# Antibody variants against a cyanobacterial FHA domain

Target, an FHA domain-containing protein from unclassified Cyanobacteriota: MITVTLLHPTQPVTVQTWSFDTKLTIAIGRATENDVVIYSPVVSRHHVEIQFTQTYWNLVNLGTNGTYIDGKLIQEISVTDGLIVRLARTGPRIQIYLDRPVETTPPLTLADWYNPPFGEGVTVSFEQ

Starting Fv, with heavy (HC) and light (LC) chains each numbered sequentially: VH: QVQLQQSGTELKKPGASVKISCKATGYTYTDDYSEWIKQRPGHGLEWIGEIFLSSGYSNYNENFKGKATFTANTSSNTVYMQLSSLTSEDSAVYYCARHELDFLPIYWGQGTLVTVSA VL: DIVMTQSQKFMSTSVGDRVSVTCKASQNVFGELAWYQEKPGQSPKTLIYSASTRDSGVPDRFTGSASGTDFTLTITNVQSEDLAEYFCQQILSPPTTFGGGTKLEIK

All structures and binding changes below were predicted by computation, not measured.

## Serine in place of HC Asp31

HC Asp31, in CDR-H1, formed a salt bridge with target Arg86. Serine in its place likely made the binder neither tighter nor looser than the starting design, which remained the reference. The pose shifted and serine made no steady contact, suggesting that this bridge was dispensable.

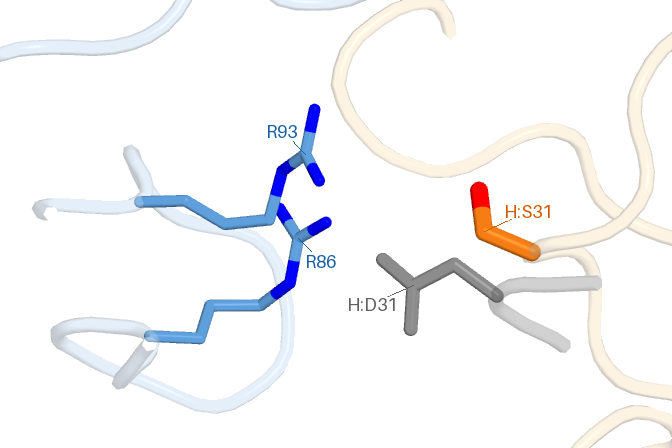
Serine in place of HC Asp31 near target Arg86 and Arg93, with the old side chain gray, the new one orange and target residues blue. In every panel, a dashed line is a polar contact in that particular model; some don't hold up in repeat predictions, and the text doesn't count them.

## Aspartate in place of HC Tyr57

HC Tyr57, in CDR-H2, lay against target Gly71 and Lys72. With aspartate there, predicted binding was reduced, and the reference stood. No reliable complex emerged, perhaps because the new charge was repelled by nearby target Asp70.

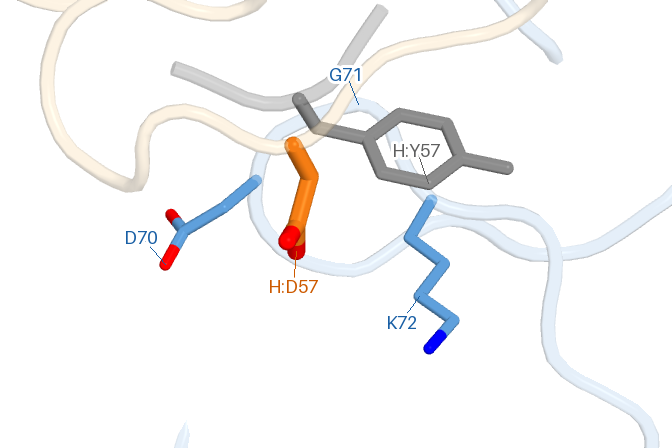
Aspartate in place of HC Tyr57, with target Asp70, Gly71 and Lys72.

## Leucine in place of LC Thr96

LC Thr96, in CDR-L3, only grazed target Arg89. When leucine replaced it, predicted affinity rose sharply, and this variant became the reference.

Leucine packed against Arg89. In the shifted pose, HC Glu35 gained a salt bridge to that arginine and HC Tyr33 hydrogen-bonded to the target Gly71 backbone, while HC Ser55 left target Asp70. The larger nonpolar side chain probably helped seat the arginine among its acidic partners.

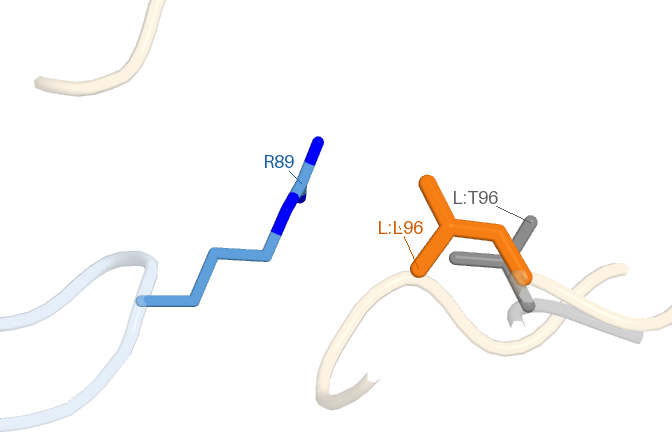
Leucine in place of LC Thr96, with target Arg89.

## HC Asn57 with LC Val30, Asn93 and Leu94

This variant had asparagine in place of HC Tyr57, valine in place of LC Phe30, asparagine in place of LC Ser93 and leucine in place of LC Pro94. On the target, the tyrosine had touched Gly71 and Lys72, the phenylalanine Val42 and Asn65, and the proline Arg89; the serine had no stable partner. The set was predicted to make a tighter binder and became the reference.

The pose moved. HC Asn57 and LC Asn93 hydrogen-bonded to the backbone at target Asp70 and Thr64, respectively. LC Val30 met target Pro41 and Val42, and LC Leu94 met target Tyr68 and Leu73. HC Ser58 and Asn59 also bonded to this loop. Pairing amides with backbone, and nonpolar groups with each other, plausibly helped, though no mutation was isolated.

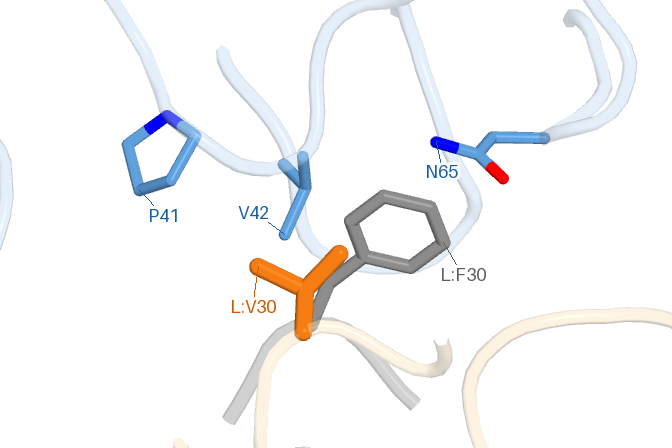
Valine in place of LC Phe30, with target Pro41, Val42 and Asn65.

## HC Pro31 and Glu57 with LC Glu91 and Asp93

Proline went in place of HC Asp31, glutamate in place of both HC Asn57 and LC Ile91, and aspartate in place of LC Asn93. Asp31 by then lacked a steady contact, Ile91 brushed target Arg89, and the asparagines bonded to target backbone. With these applied, modelled binding was greatly reduced, and the reference was kept.

The complex could not be placed with confidence. An acid near target Asp70 was again a suspect, but any of the mutations could have contributed.

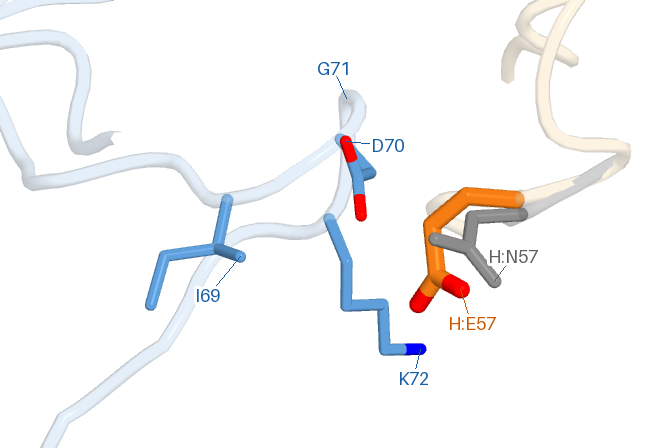
Glutamate in place of HC Asn57, laid onto the earlier pose, with target Ile69 to Lys72.

## HC Tyr52 and Thr103 with LC Val31

Tyrosine went in place of HC Phe52, which rested on target Asp70 and Gly71. Threonine replaced HC Phe103 and valine replaced LC Gly31, neither previously in steady contact. Predicted affinity rose, making this the reference.

Tyr52 kept the ring's contacts and Thr103 stayed unengaged. Val31 reached target Phe118, and as the pose shifted, LC Asn28 bonded to the backbone of target Ser125 and Phe126. This hold on the target's C-terminal stretch may explain the group's gain.

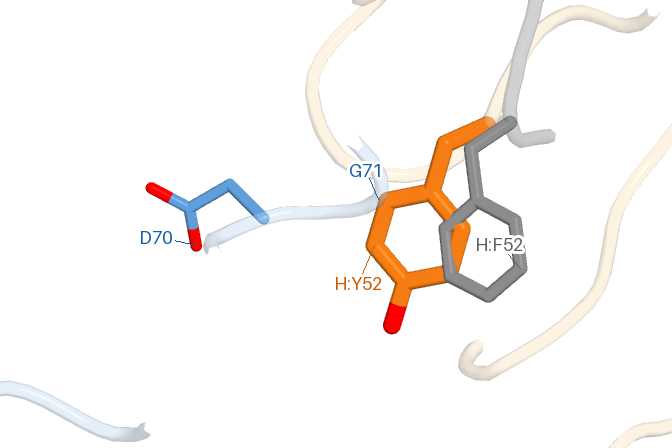
Tyrosine in place of HC Phe52, with target Asp70 and Gly71.

## HC Tyr57 with LC Gln32 and Ser93

Tyrosine returned in place of HC Asn57 and serine in place of LC Asn93, and glutamine replaced LC Glu32. The old residues had hydrogen-bonded to target Asp70, Asn65 and Thr90, respectively. The changes likely made a much looser binder and were dropped.

Gln32 still bonded to Thr90, but the asparagines' bonds vanished, as did those from HC Ser58 and Asn59 to target Lys72 and Leu73 in the altered pose. Losing this polar network was a plausible cause.

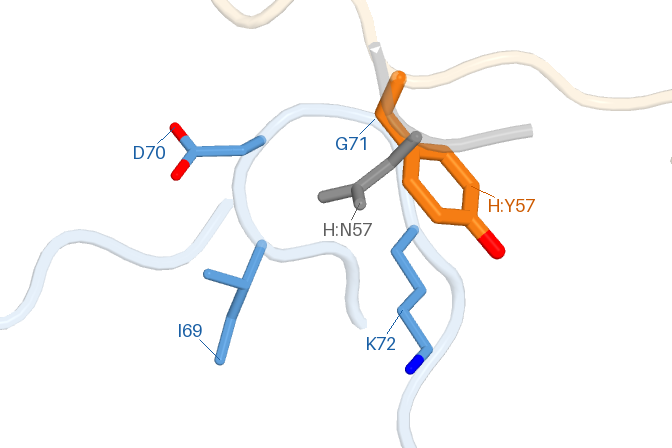
Tyrosine in place of HC Asn57, with target Ile69 to Lys72.

## Asparagine in place of LC Thr53

LC Thr53, in CDR-L2, had no lasting target contact. With asparagine there, binding was predicted to be maintained, and the reference did not change. Asparagine only skimmed target Pro117, apparently too peripheral to matter.

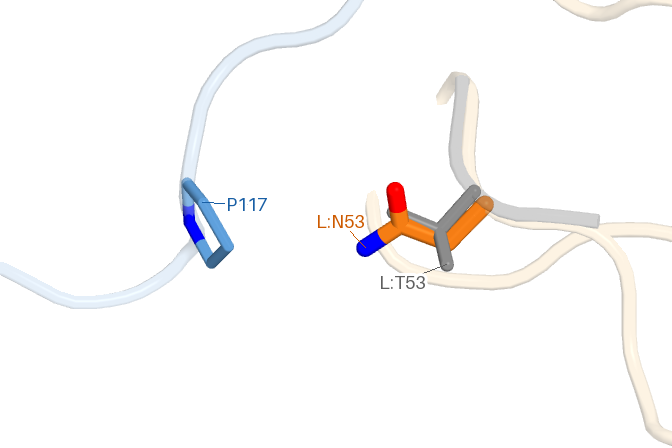
Asparagine in place of LC Thr53, with target Pro117.

## Methionine in place of HC Ser34

HC Ser34, in CDR-H1, did not engage the target. When methionine replaced it, computed affinity held, and the reference stayed. Methionine made no contact either, which probably explains the result.

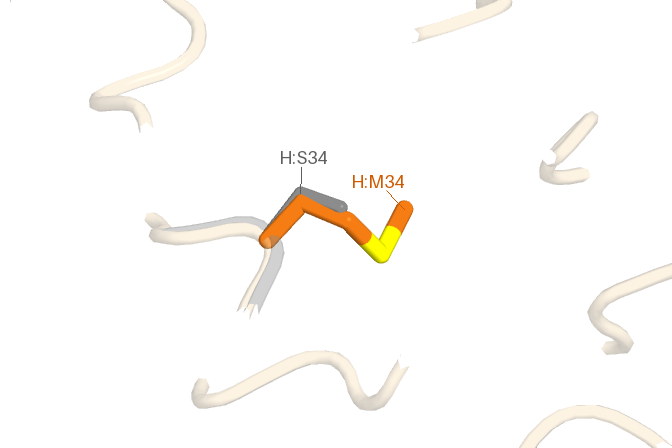
Methionine in place of HC Ser34, with no target residue close enough to draw.

## LC Tyr30, Leu91, Ser93 and Pro94

On the LC, tyrosine went in place of Val30, leucine in place of Ile91, serine in place of Asn93 and proline in place of Leu94. Their target partners had been, in order, Pro41 and Val42, Arg89, Asn65, and Tyr68 and Leu73. The set likely loosened binding and was not kept.

Tyr30 added contacts, including hydrogen bonds to target Asn65 and Glu127, and Leu91 retained the backbone bond to Arg89. However, Ser93 and Pro94 lost their predecessors' partners, and HC Asn59 released target Gly71 and Leu73. These losses seemingly outweighed the tyrosine's reach.

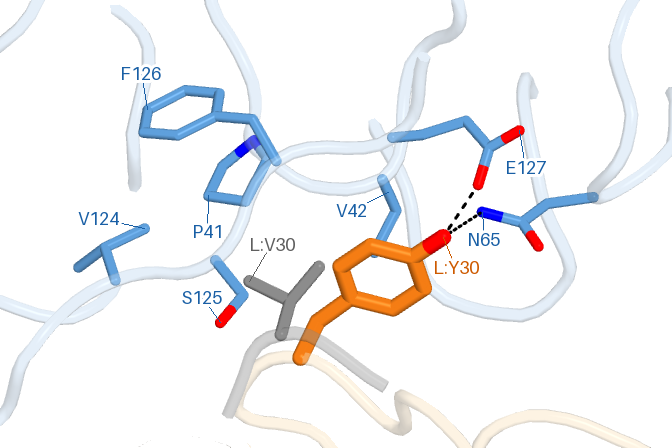
Tyrosine in place of LC Val30, with target Pro41, Val42, Asn65 and Val124 to Glu127.

## HC Asn102 with LC Ile31, Gly52 and Gly94

Asparagine went in place of HC Asp102, a salt-bridge partner of target Arg86, and isoleucine in place of LC Val31, which touched target Phe118. Glycines replaced LC Ser52, marginally near target Gly119 and Val122, and LC Leu94, against target Tyr68 and Leu73. Predicted binding was reduced, so the reference stood.

Asn102 hydrogen-bonded to target Arg86 and Pro9, Ile31 added target Val124, and Gly52 remained marginal. Gly94 touched nothing, and the bonds from HC Asn59 to target Leu73 and LC Asn93 to target Asn65 disappeared. Uncovering the hydrophobic patch may have been the main cost.

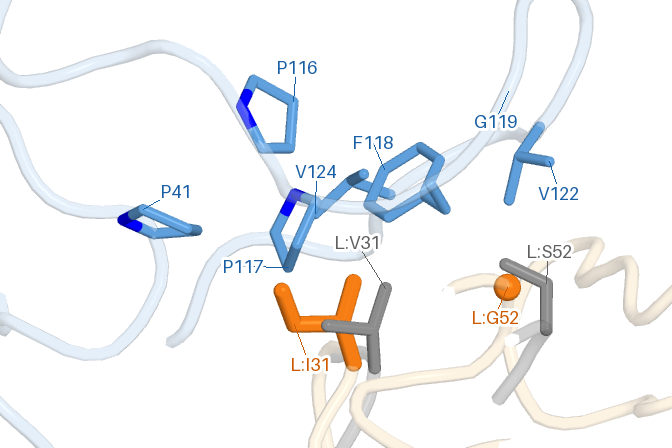
Isoleucine in place of LC Val31 and glycine in place of LC Ser52, with target Pro41, Pro116 to Gly119, Val122 and Val124.

## HC Ile52 and Glu99 with LC Glu28 and Gln96

Isoleucine went in place of HC Tyr52, glutamate in place of both HC His99 and LC Asn28, and glutamine in place of LC Leu96. Tyr52 had covered target Asp70 and Gly71, Asn28 had held target Ser125 and Phe126, and His99 and Leu96 had contacted target Arg89. Predicted affinity fell steeply, and the variant was discarded.

No dependable pose remained to explain why. Disturbing the Arg89 pocket was one possibility, given leucine's earlier effect.

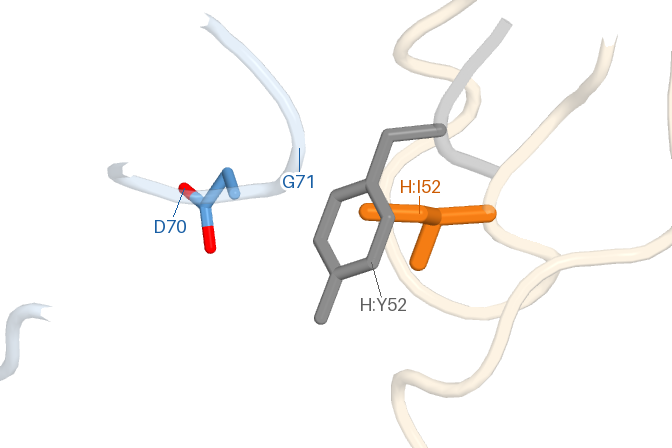
Isoleucine in place of HC Tyr52, with target Asp70 and Gly71.

## Isoleucine in place of LC Leu94

LC Leu94 sat against target Tyr68 and Leu73. Isoleucine in its place likely left the binder about as tight as the reference, which was retained. It kept only the Leu73 contact, suggesting that a bulky aliphatic group there sufficed.

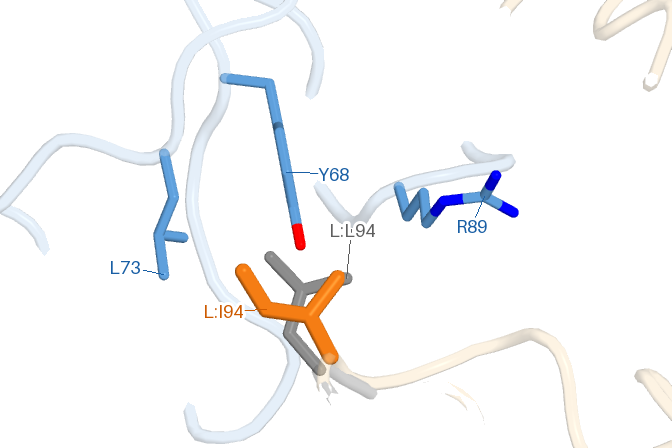
Isoleucine in place of LC Leu94, with target Tyr68, Leu73 and Arg89.

## Arginine in place of HC Glu50

HC Glu50, in CDR-H2, formed a salt bridge with target Arg89. With arginine there, modelled binding was severely reduced, and the reference stayed. No credible pose was found, presumably because attraction had become repulsion between like charges.

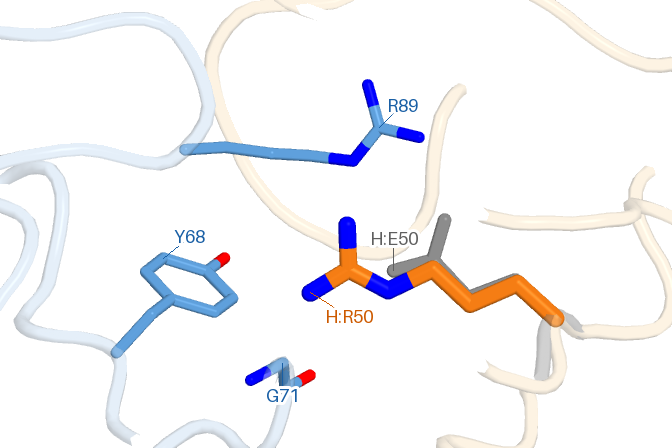
Arginine in place of HC Glu50, laid onto the earlier pose, with target Tyr68, Gly71 and Arg89.

## HC Tyr102, Asn104 and Val105 with LC Val91

In CDR-H3, tyrosine went in place of HC Asp102, which paired with target Arg86, while asparagine and valine replaced the unengaged HC Leu104 and Pro105. Valine also replaced LC Ile91, whose backbone bonded to target Arg89. Predicted affinity rose, and this variant became the reference.

Tyr102 traded the salt bridge for packing on target Pro9 and Thr10. Asn104 grazed target Thr90, Val105 made no contact, and Val91 preserved the backbone bond. The aromatic packing may have helped, but was not tested alone.

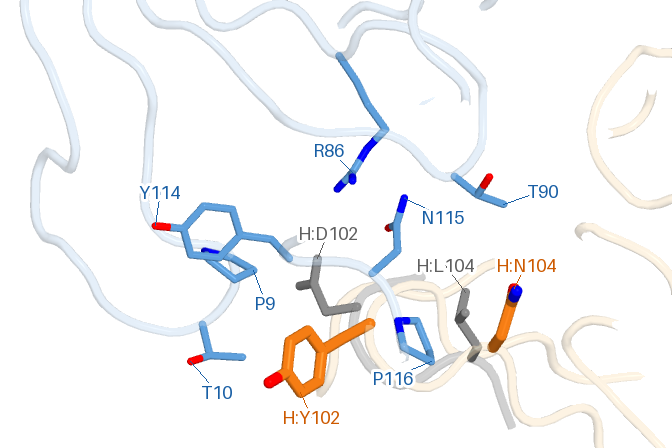
Tyrosine in place of HC Asp102 and asparagine in place of HC Leu104, with target Pro9, Thr10, Arg86, Thr90 and Tyr114 to Pro116.

## The resulting design

That last variant was the best overall, with a confidently modelled interface and far stronger predicted binding than the starting design.

Final sequence: VH: QVQLQQSGTELKKPGASVKISCKATGYTYTDDYSEWIKQRPGHGLEWIGEIYLSSGNSNYNENFKGKATFTANTSSNTVYMQLSSLTSEDSAVYYCARHELYTNVIYWGQGTLVTVSA VL: DIVMTQSQKFMSTSVGDRVSVTCKASQNVVVELAWYQEKPGQSPKTLIYSASTRDSGVPDRFTGSASGTDFTLTITNVQSEDLAEYFCQQVLNLPLTFGGGTKLEIK

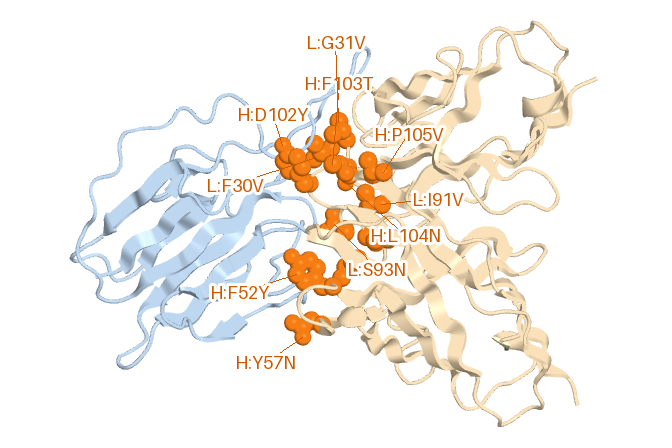
The final complex, with the target pale blue, the binder pale orange and side chains that differ from the start as orange spheres.

## What the target wanted from a binder

The predictions favored enclosing target Arg89 with acids at HC 35 and 50, HC Tyr33 and His99, the LC 91 backbone, and leucine at LC 96, the only mutation to improve predicted binding alone.

Along target Asp70 to Leu73, they favored an aromatic ring at HC 52, neutral hydrogen-bonding amides at HC 57 and 59, and leucine or isoleucine at LC 94. Improved combinations also placed LC Asn93 by target Asn65, LC Val30 on target Pro41 and Val42, LC Asn28 and Val31 toward the target's C-terminal stretch, and HC Tyr102 on target Pro9 and Thr10.

They argued against a positive charge at HC 50, an acid at HC 57 and, less certainly, serine at LC 93 or glycine or proline at LC 94. Neither salt bridge to target Arg86 appeared essential on its own, and extra contacts did not guarantee better predicted binding.